Substitutions in a minibinder against a bacterial DUF86 protein

The target is a bacterial DUF86 domain-containing protein.

Target sequence: MKNEIIERKIAFIKEQINDIELLIRNKSREEILKDQWLIKGLKYSLQTAIEAMIDITFHICAKHFKKAPIDARDGLSILLDKNIITERDFLTFSQMIGFRNRIVHGYEQVSAERVYEIASSGLSDLEHFIDLILRYTKL

Starting binder sequence: MLTEEQQDRFDEVLAEAVAQGKISITEYARRYRKFIRLFAGPADDEEISDEDMDAILAELREEFQ

In silico complex, binder last:
């Protein structure tokens, strides 16, 4: 199976995770929360990692299942139907989409504290998504 | 037709209900997937108003009290 696009997107997500982890390891919570550029950087890395997750989801739906999802959450619903993700995963990844939408569209303000919380304790959800995709694509 | 904001709001209400133990993960998935199918189908070109969405969410919150 040719997975070059998926592999590229996974590498991109890992790069964002590594960038976030490096920042959090080298600066305290207080330092990060007080620096709007560091918060903007965290937002960018989280946003683009989640967008890559959505891209992988759309790719699998189209290429492996011949389905065109209406939107990101519909794409996750297809992965759930195919038993690639669990119902718990569907909830978790849907919440990540909601976070990304709030950052990008700004219809609800996301606090610096919330961004830091997700960056410091939520990266395992992105890692879990990668693990699920790698297990699926080992075909 | 649902906007991303409307979907996010619906998802948040259901996810909160799960966190509070009011509904199960299975019920969350069932309700959310039914919701997106009901309002996001390819043939559905009518937008649900924010007023109608507010009413839907208020009923859900009442149910989960």
């Amino acid at each position: 199976m040719k997975n070059e696009i998926i592999e590229r997107k996974i590498a991109f997500i890992k790069e964002q995770i590594n960038d976030i982890e490096l920042l959090i390891r080298n600066k305290s919570r207080e330092e990060i929360l007080k620096d709007q550029w560091l918060i903007k950087g965290l937002k960018y890395s989280l946003q683009t990692a989640i967008e890559a997750m959505i891209d992988i989801t759309f790719h699998i739906c189209a290429k492996h299942f011949k389905k065109a999802p209406i939107d990101a959450r519909d794409g996750l619903s297809i992965l759930l139907d195919k038993n690639i993700i669990t119902e718990r995963d569907f909830l978790t990844f849907s919440q990540m989409i909601g976070f990304r939408n709030r950052i990008v569209h700004g219809y609800e303000q996301v606090s610096a504290e919330r961004v830091y919380e997700i960056a410091s304790s939520g990266l395992s959800d992105l890692e879990h998504f990668i693990d699920l995709i790698l297990r699926y694509t080992k075909l | 037709m649902l906007t991303e904001e409307q979907q996010d709001r619906f998802d948040e209400v259901l996810a909160e209900a799960v966190a509070q133990g009011k509904i199960s993960i299975t019920e969350y998935a069932r309700r959310y997937r039914k919701f997106i199918r009901l309002f996001a189908g390819p043939a559905d070109d009518e937008e649900i108003s924010d007023e109608d969405m507010d009413a839907i969410l208020a009923e859900l919150r009442e149910e989960f009290q």

All structures and changes in binding described here come from computation, and none from laboratory measurement.

Problem: The starting binder, as the working design, receives methionine in place of Arg33 and proline in place of Arg37. Arg33 forms a salt bridge with target Asp81, hydrogen-bonds to Ser77 and rests against Leu80 and Phe90, while Arg37 grazes target Asp74 and Ser77. What happens?

Solution: The design is predicted to bind more weakly and is set aside. Met33 touches only target Ser77 and Leu80, and Pro37 makes no lasting contact. The missing salt bridge probably matters, and proline may also disturb the binder's second helix.

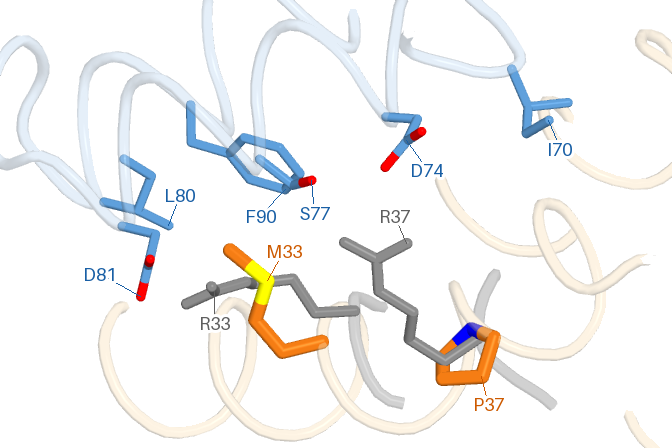
Methionine in place of Arg33 and proline in place of Arg37, with old side chains gray, new ones orange, and target residues including Ser77 and Asp81 blue. In every panel, a dashed line is a polar contact in that particular model; only those that persist from model to model count as bonds in the text.

Problem: Binder Tyr32 hydrogen-bonds to target Arg73 and lies against it and Phe90, while binder Arg33 pairs with target Asp81. What follows from leucine in place of Tyr32 and aspartate in place of Arg33?

Solution: The predicted loss is large, and the binder cannot be placed reliably. Aspartate may repel target Asp81, though its effect cannot be separated from the leucine's.

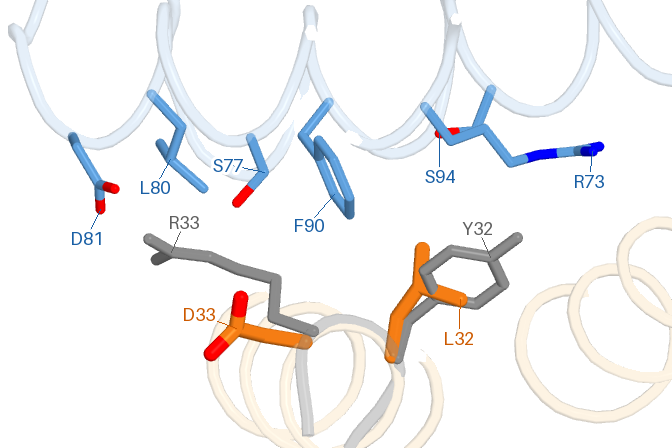
Leucine in place of Tyr32 and aspartate in place of Arg33, overlaid on the earlier pose near target Arg73, Asp81 and Phe90.

Problem: Glu5, in the binder's first helix, leans on target Tyr107. How does aspartate in place of Glu5 fare alongside methionine in place of Arg33, the partner of target Asp81?

Solution: This pair is predicted to destabilize the complex greatly. Asp5 hardly reaches target Tyr107, binder Asp8 loses its hold on that ring, and Met33 touches only target Ser77. Weakening contacts on both helices may explain the size of the loss.

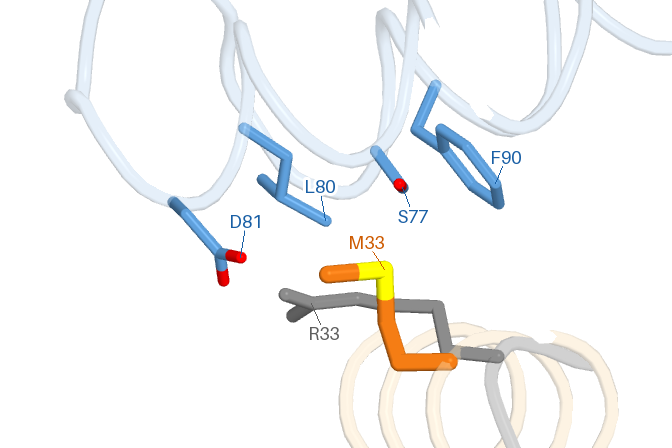
Methionine in place of Arg33, beside target Ser77, Leu80, Asp81 and Phe90.

Problem: Binder Glu4 touches target Asn101 and hydrogen-bonds to His105. Binder Asp11 forms a salt bridge with target Arg73 and a hydrogen bond with Gln95. What does asparagine in place of both Glu4 and Asp11 do?

Solution: The design is predicted to bind far more weakly, with no dependable arrangement on the target. Both substitutions remove negative charge, and losing the attraction to target Arg73 is a plausible cause.

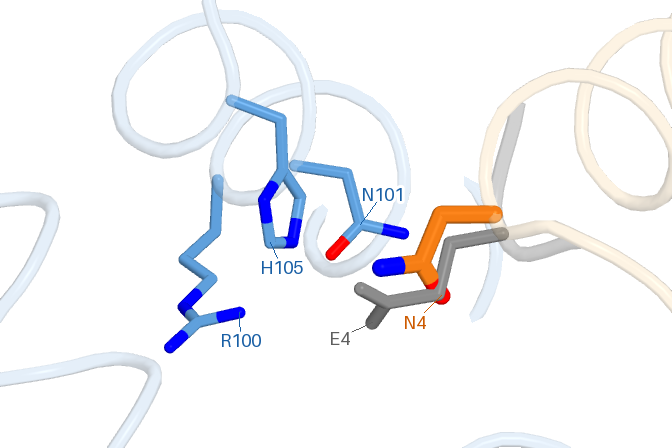
Asparagine in place of Glu4, near target Arg100, Asn101 and His105.

Problem: Binder Gln7 hydrogen-bonds to target Asp71, and binder Thr26 to target Glu87. What comes of aspartate in place of Gln7 and histidine in place of Thr26?

Solution: The result is a predicted loss. His26 preserves the threonine's contacts. Asp7 gains a salt bridge with target Arg73 but sits near the like charge of Asp71, and binder Tyr32 and Arg33 lose hydrogen bonds. These costs may outweigh the new pairing.

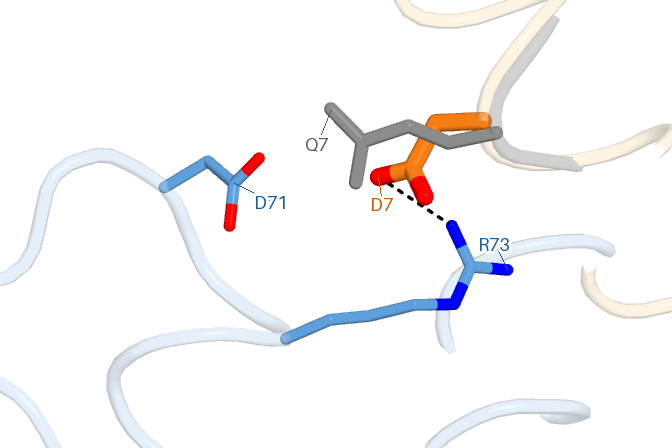
Aspartate in place of Gln7, with target Asp71 and Arg73.

Problem: Binder Glu5 touches target Tyr107, and binder Tyr28 lies against target Phe90 and Leu91. What is expected from proline in place of Glu5 and phenylalanine in place of Tyr28?

Solution: Much weaker binding is predicted. Both new residues keep the same partners, so the contacts do not explain the result.

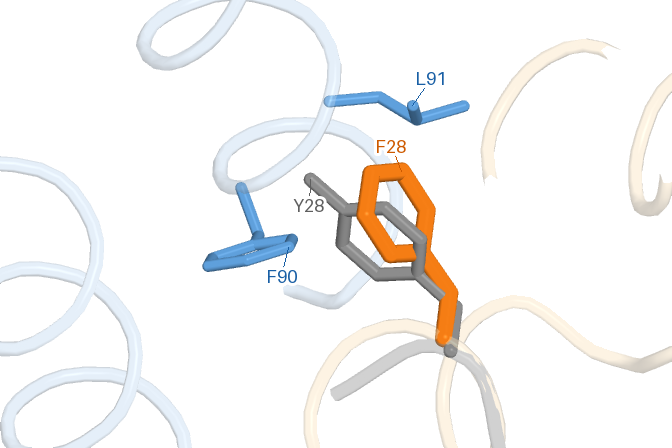
Phenylalanine in place of Tyr28 near target Phe90 and Leu91, with the old binder overlaid on the new pose.

Problem: Binder Asp11 engages target Arg73 and Gln95, while Gly41, in a binder loop, brushes target Ile70. How do serine in place of Asp11 and isoleucine in place of Gly41 affect binding?

Solution: They are predicted to destabilize the complex severely, leaving its geometry uncertain. Serine cannot form the aspartate's salt bridge, and isoleucine may restrict a loop that relies on glycine's flexibility. Either could be responsible.

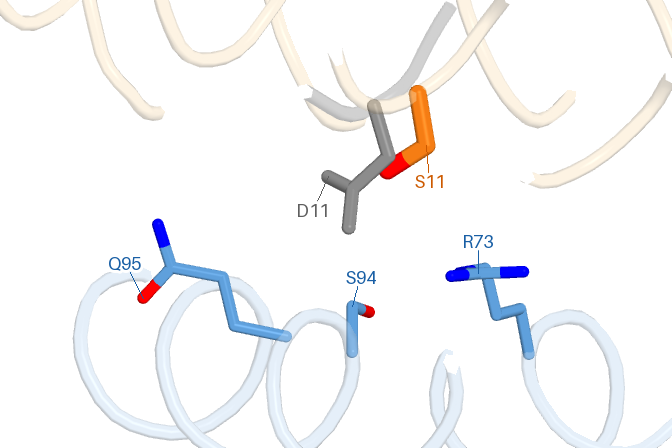
Serine in place of Asp11, near target Arg73, Ser94 and Gln95.

Problem: Binder Gln7 hydrogen-bonds to target Asp71, and binder Tyr32 meets target Arg73 and Phe90. What happens with histidine in place of Gln7 and tryptophan in place of Tyr32?

Solution: The design is predicted to bind more weakly. His7 retains the hydrogen bond, and Trp32 touches both of the tyrosine's partners without hydrogen bonding. Binder Arg33 loses contact with target Ser77 and Phe90, suggesting that the larger ring crowds its neighbor.

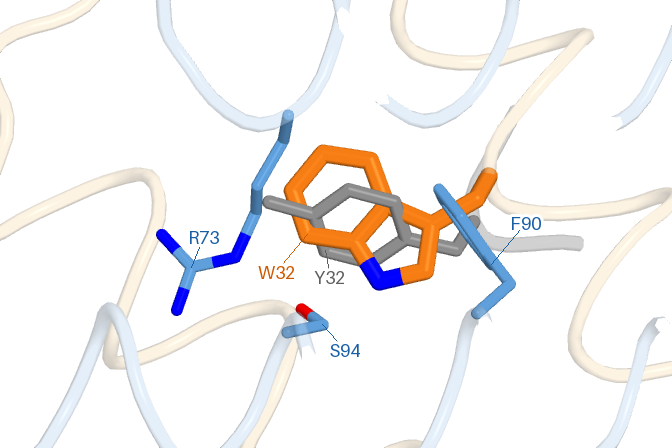
Tryptophan in place of Tyr32, beside target Arg73, Phe90 and Ser94.

Problem: Binder Asp8 forms a salt bridge with target Arg73 and hydrogen-bonds to Asn101 and Tyr107. What results from glutamate in place of Asp8, together with arginine in place of Gln7, the partner of target Asp71?

Solution: A large loss is predicted, and no trustworthy binding position emerges. Glutamate keeps the charge but may be too long for this polar network, while Arg7 may repel target Arg73.

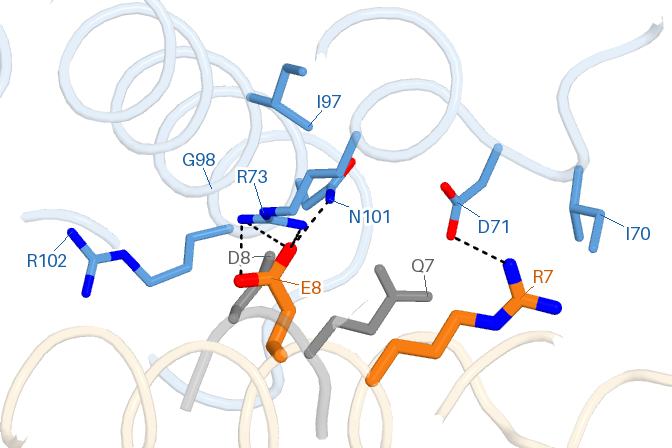
Glutamate in place of Asp8 and arginine in place of Gln7, near target Asp71, Arg73 and Asn101.

Problem: Binder Glu4 contacts target Asn101 and His105, and binder Gln7 contacts target Asp71. Glutamine in place of Glu4 and glutamate in place of Gln7 preserve the net charge. How does the swap fare?

Solution: It is predicted to destabilize the complex. Gln4 hydrogen-bonds to target Asn101 but lets go of His105. Glu7 touches target Arg73 while approaching the negative Asp71. Where a charge sits appears to matter, even when the total is unchanged.

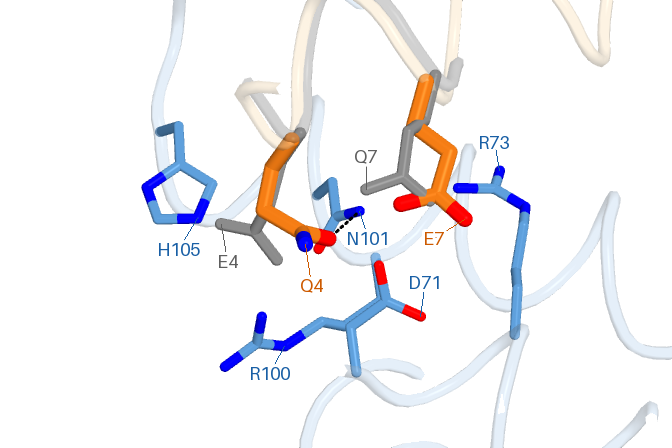
Glutamine in place of Glu4 and glutamate in place of Gln7, with target Asp71, Arg73, Asn101 and His105.

Problem: Binder Glu12 pairs with target Arg102 but lies near the like-charged Glu108, and binder Ala29 touches target Glu87. What do arginine in place of Glu12 and glycine in place of Ala29 bring?

Solution: They bring a large predicted loss, with the binder's placement unresolved. Reversing the charge probably turns attraction to target Arg102 into repulsion, and glycine may loosen the second helix.

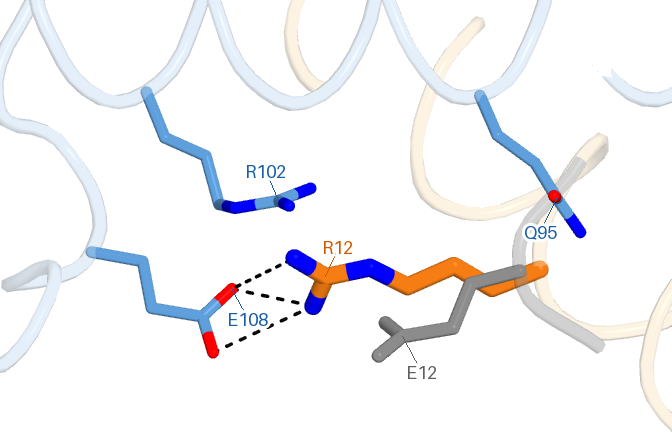
Arginine in place of Glu12, near target Gln95, Arg102 and Glu108.

Problem: Ile25, in the binder's second helix, touches target Glu87 and Arg88, and Ala40, in the binder's loop, touches target Ile70. What follows from tyrosine in place of Ile25 and arginine in place of Ala40?

Solution: This design is predicted to bind more tightly and becomes the working design. Tyr25 keeps the old contacts and also reaches target Leu91, while Arg40 stays against target Ile70 and adds a salt bridge with Asp74. Binder Ala15 and Ala29 newly touch target Leu91 and Phe90, respectively. Broader hydrophobic contact and the added charge pair may both contribute.

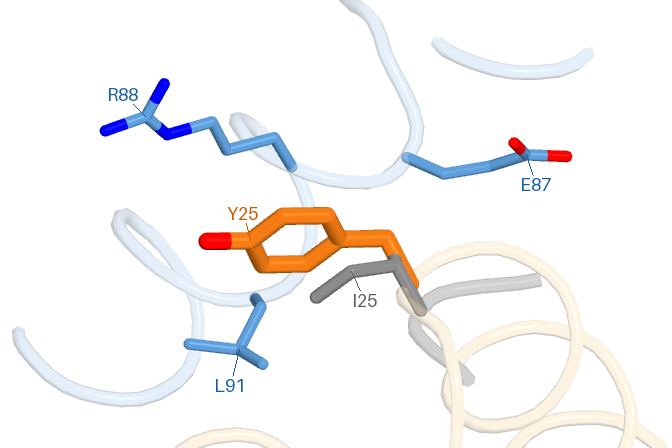
Tyrosine in place of Ile25, beside target Glu87, Arg88 and Leu91.

Problem: Binder Asp11 and Arg40 form salt bridges with target Arg73 and Asp74, respectively. What is the effect of asparagine in place of Asp11 and leucine in place of Arg40?

Solution: Binding is predicted to be far weaker. Asn11 only skims target Arg73, Ser94 and Gln95, and Leu40 retains just target Ile70. The vanished salt bridges are the likely cause, consistent with the other designs lacking Asp11.

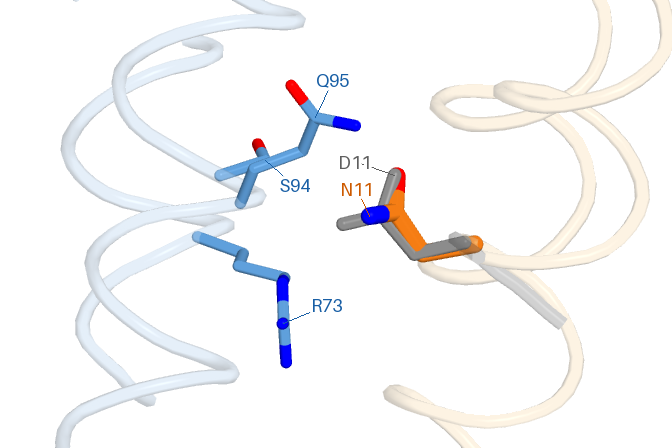
Asparagine in place of Asp11, with target Arg73, Ser94 and Gln95.

Problem: Binder Tyr25 covers target Glu87, Arg88 and Leu91, and binder Tyr32 contacts target Arg73 and Phe90. How do glutamine in place of Tyr25 and methionine in place of Tyr32 compare?

Solution: Predicted binding is about the same, so the working design stays. Gln25 touches only target Arg88. Met32 lies against target Arg73 and Phe90 without the tyrosine's hydrogen bond. New hydrogen bonds from binder Asp11 and Tyr28 to target Ser94 may offset what is lost.

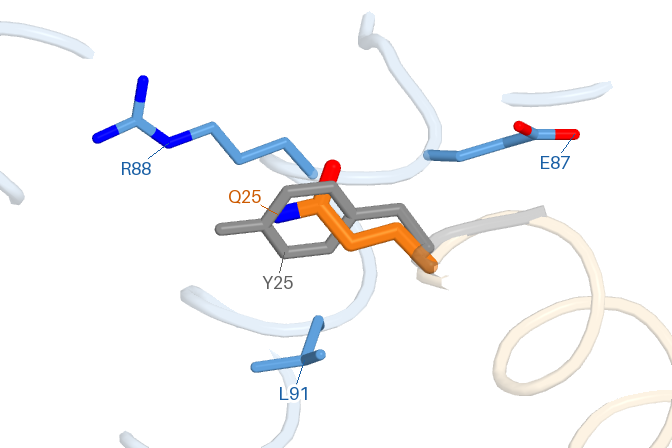
Glutamine in place of Tyr25, near target Glu87, Arg88 and Leu91.

Problem: Phe10, in the binder's first helix, has no consistent partner on the target. What does tyrosine in place of Phe10 do alongside methionine in place of Tyr32, which meets target Arg73 and Phe90?

Solution: The pair is predicted to stabilize the complex, and both substitutions join the working design. Tyr10 makes no regular target contact, and Met32 rests on target Phe90. Binder Gln7 now touches target Arg73, binder Asp8 reaches target Gly98, and binder Asp11 hydrogen-bonds to target Ser94. Flexible methionine may let the first helix settle differently, though an indirect effect of Tyr10 is also possible.

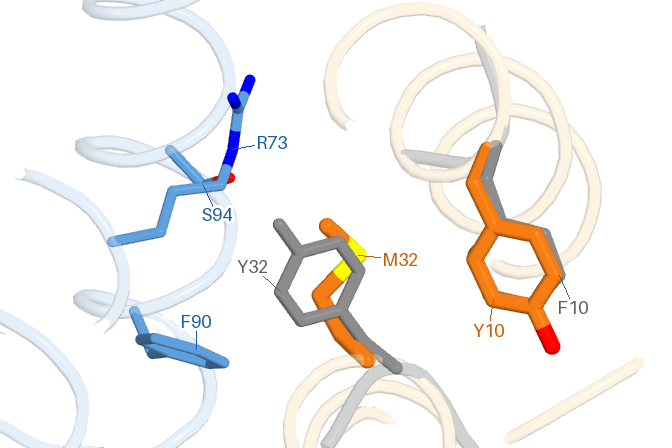
Methionine in place of Tyr32 and tyrosine in place of Phe10, with target Arg73, Phe90 and Ser94.

Problem: Binder Glu4 meets target Asn101 and His105, and binder Tyr25 spans target Glu87, Arg88 and Leu91. What comes of lysine in place of Glu4 and serine in place of Tyr25?

Solution: The design is predicted to bind much more weakly, and its contacts cannot be assigned with confidence. Lysine brings positive charge toward target Arg100, and serine is probably too small to cover the ring's patch.

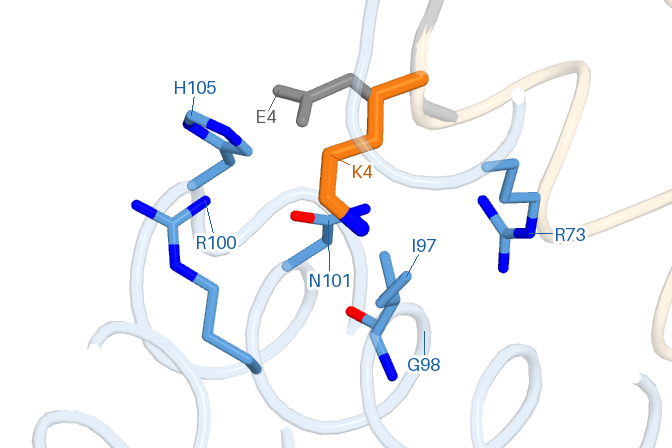
Lysine in place of Glu4, overlaid on the earlier pose near target Arg100, Asn101 and His105.

Problem: Binder Gln7 contacts target Asp71 and Arg73, and binder Tyr25 still covers target Glu87, Arg88 and Leu91. What happens with glutamate in place of Gln7 and lysine in place of Tyr25?

Solution: The predicted loss is large, with no reliable model of the complex. Glutamate may repel target Asp71, as earlier acids here appear to, and lysine may sit poorly beside target Arg88.

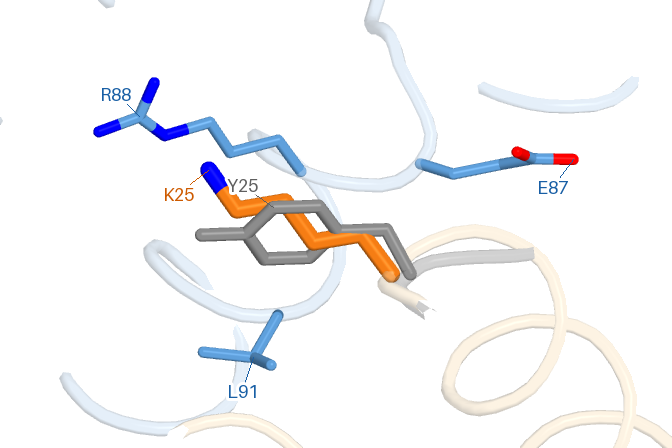
Lysine in place of Tyr25, overlaid on the earlier pose beside target Glu87, Arg88 and Leu91.

Problem: Binder Glu12 pairs with target Arg102, and binder Thr26 hydrogen-bonds to target Glu87. What is expected from aspartate in place of Glu12 and alanine in place of Thr26?

Solution: Predicted binding is essentially unchanged, and neither substitution is kept. Asp12 preserves the salt bridge and adds a hydrogen bond to target Gln95, while Ala26 scarcely reaches target Glu87. The threonine's hydrogen bond may be dispensable, or the new one may compensate.

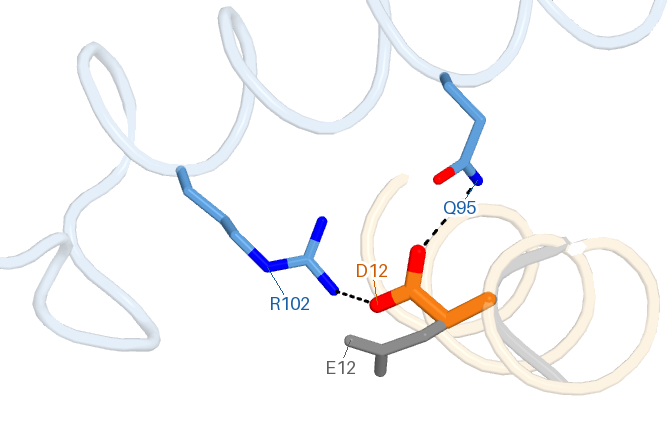
Aspartate in place of Glu12, with target Gln95 and Arg102.

Problem: Binder Glu4 engages target Asn101 and His105, and binder Tyr28 rests on target Phe90 and Leu91. How do serine in place of Glu4 and threonine in place of Tyr28 fare?

Solution: They are predicted to destabilize the complex greatly, and the binder finds no convincing position. Both smaller side chains probably fall short of their former partners.

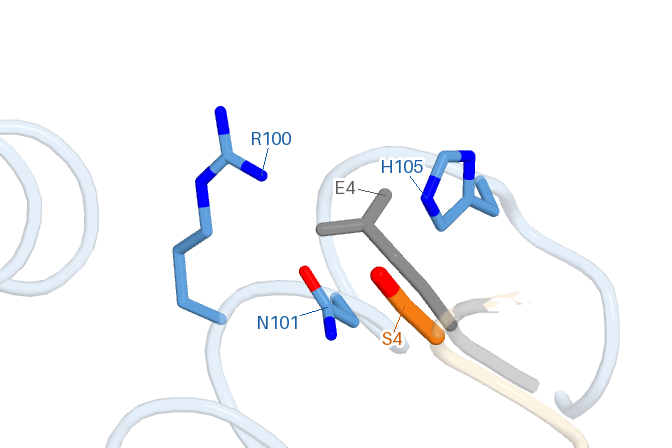
Serine in place of Glu4, near target Arg100, Asn101 and His105.

The best design overall carries tyrosine in place of Phe10, tyrosine in place of Ile25, methionine in place of Tyr32 and arginine in place of Ala40. It is predicted to bind far more tightly than the starting binder, with a confidently modelled interface.

Final binder sequence: MLTEEQQDRYDEVLAEAVAQGKISYTEYARRMRKFIRLFRGPADDEEISDEDMDAILAELREEFQ

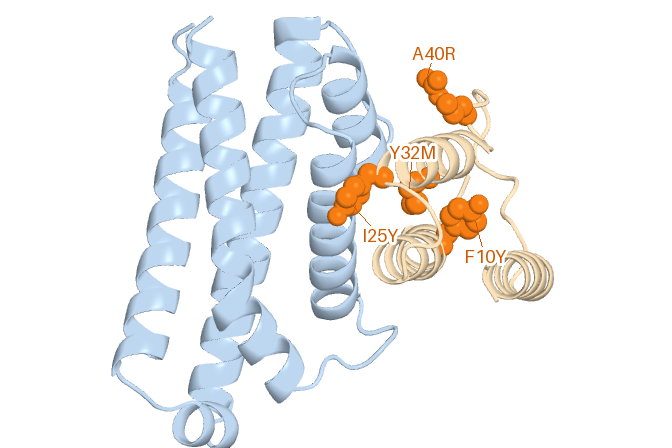
The whole final complex, with the target pale blue, the binder pale orange, and side chains that differ from the start as orange spheres.

Because substitutions come in pairs, preferences at single positions are inferences. On the binder's first helix, the predictions favor acidic side chains: Asp8 and Asp11 around target Arg73, Glu4 beside target Asn101 and His105, and either glutamate or aspartate at position 12 facing target Arg102. Binder position 7 is best served by neutral glutamine, which hydrogen-bonds to target Asp71.

On the second helix, the predictions favor aromatic and nonpolar cover for target Phe90 and Leu91, supplied by binder Tyr25, Tyr28, Ala29 and Met32, with binder Arg33 and Arg37 pairing with target Asp81. Binder Tyr10 and Arg40 each accompany a predicted gain, but neither is among the final design's steady contacts, so their roles are less certain.

The predictions disfavor designs that remove the charge at binder positions 4, 11 or 33, reverse it at 12, put an acid at 7 or replace Tyr28. They also argue against tryptophan at 32, serine or lysine at 25, and proline or glycine introduced into the contacting helices.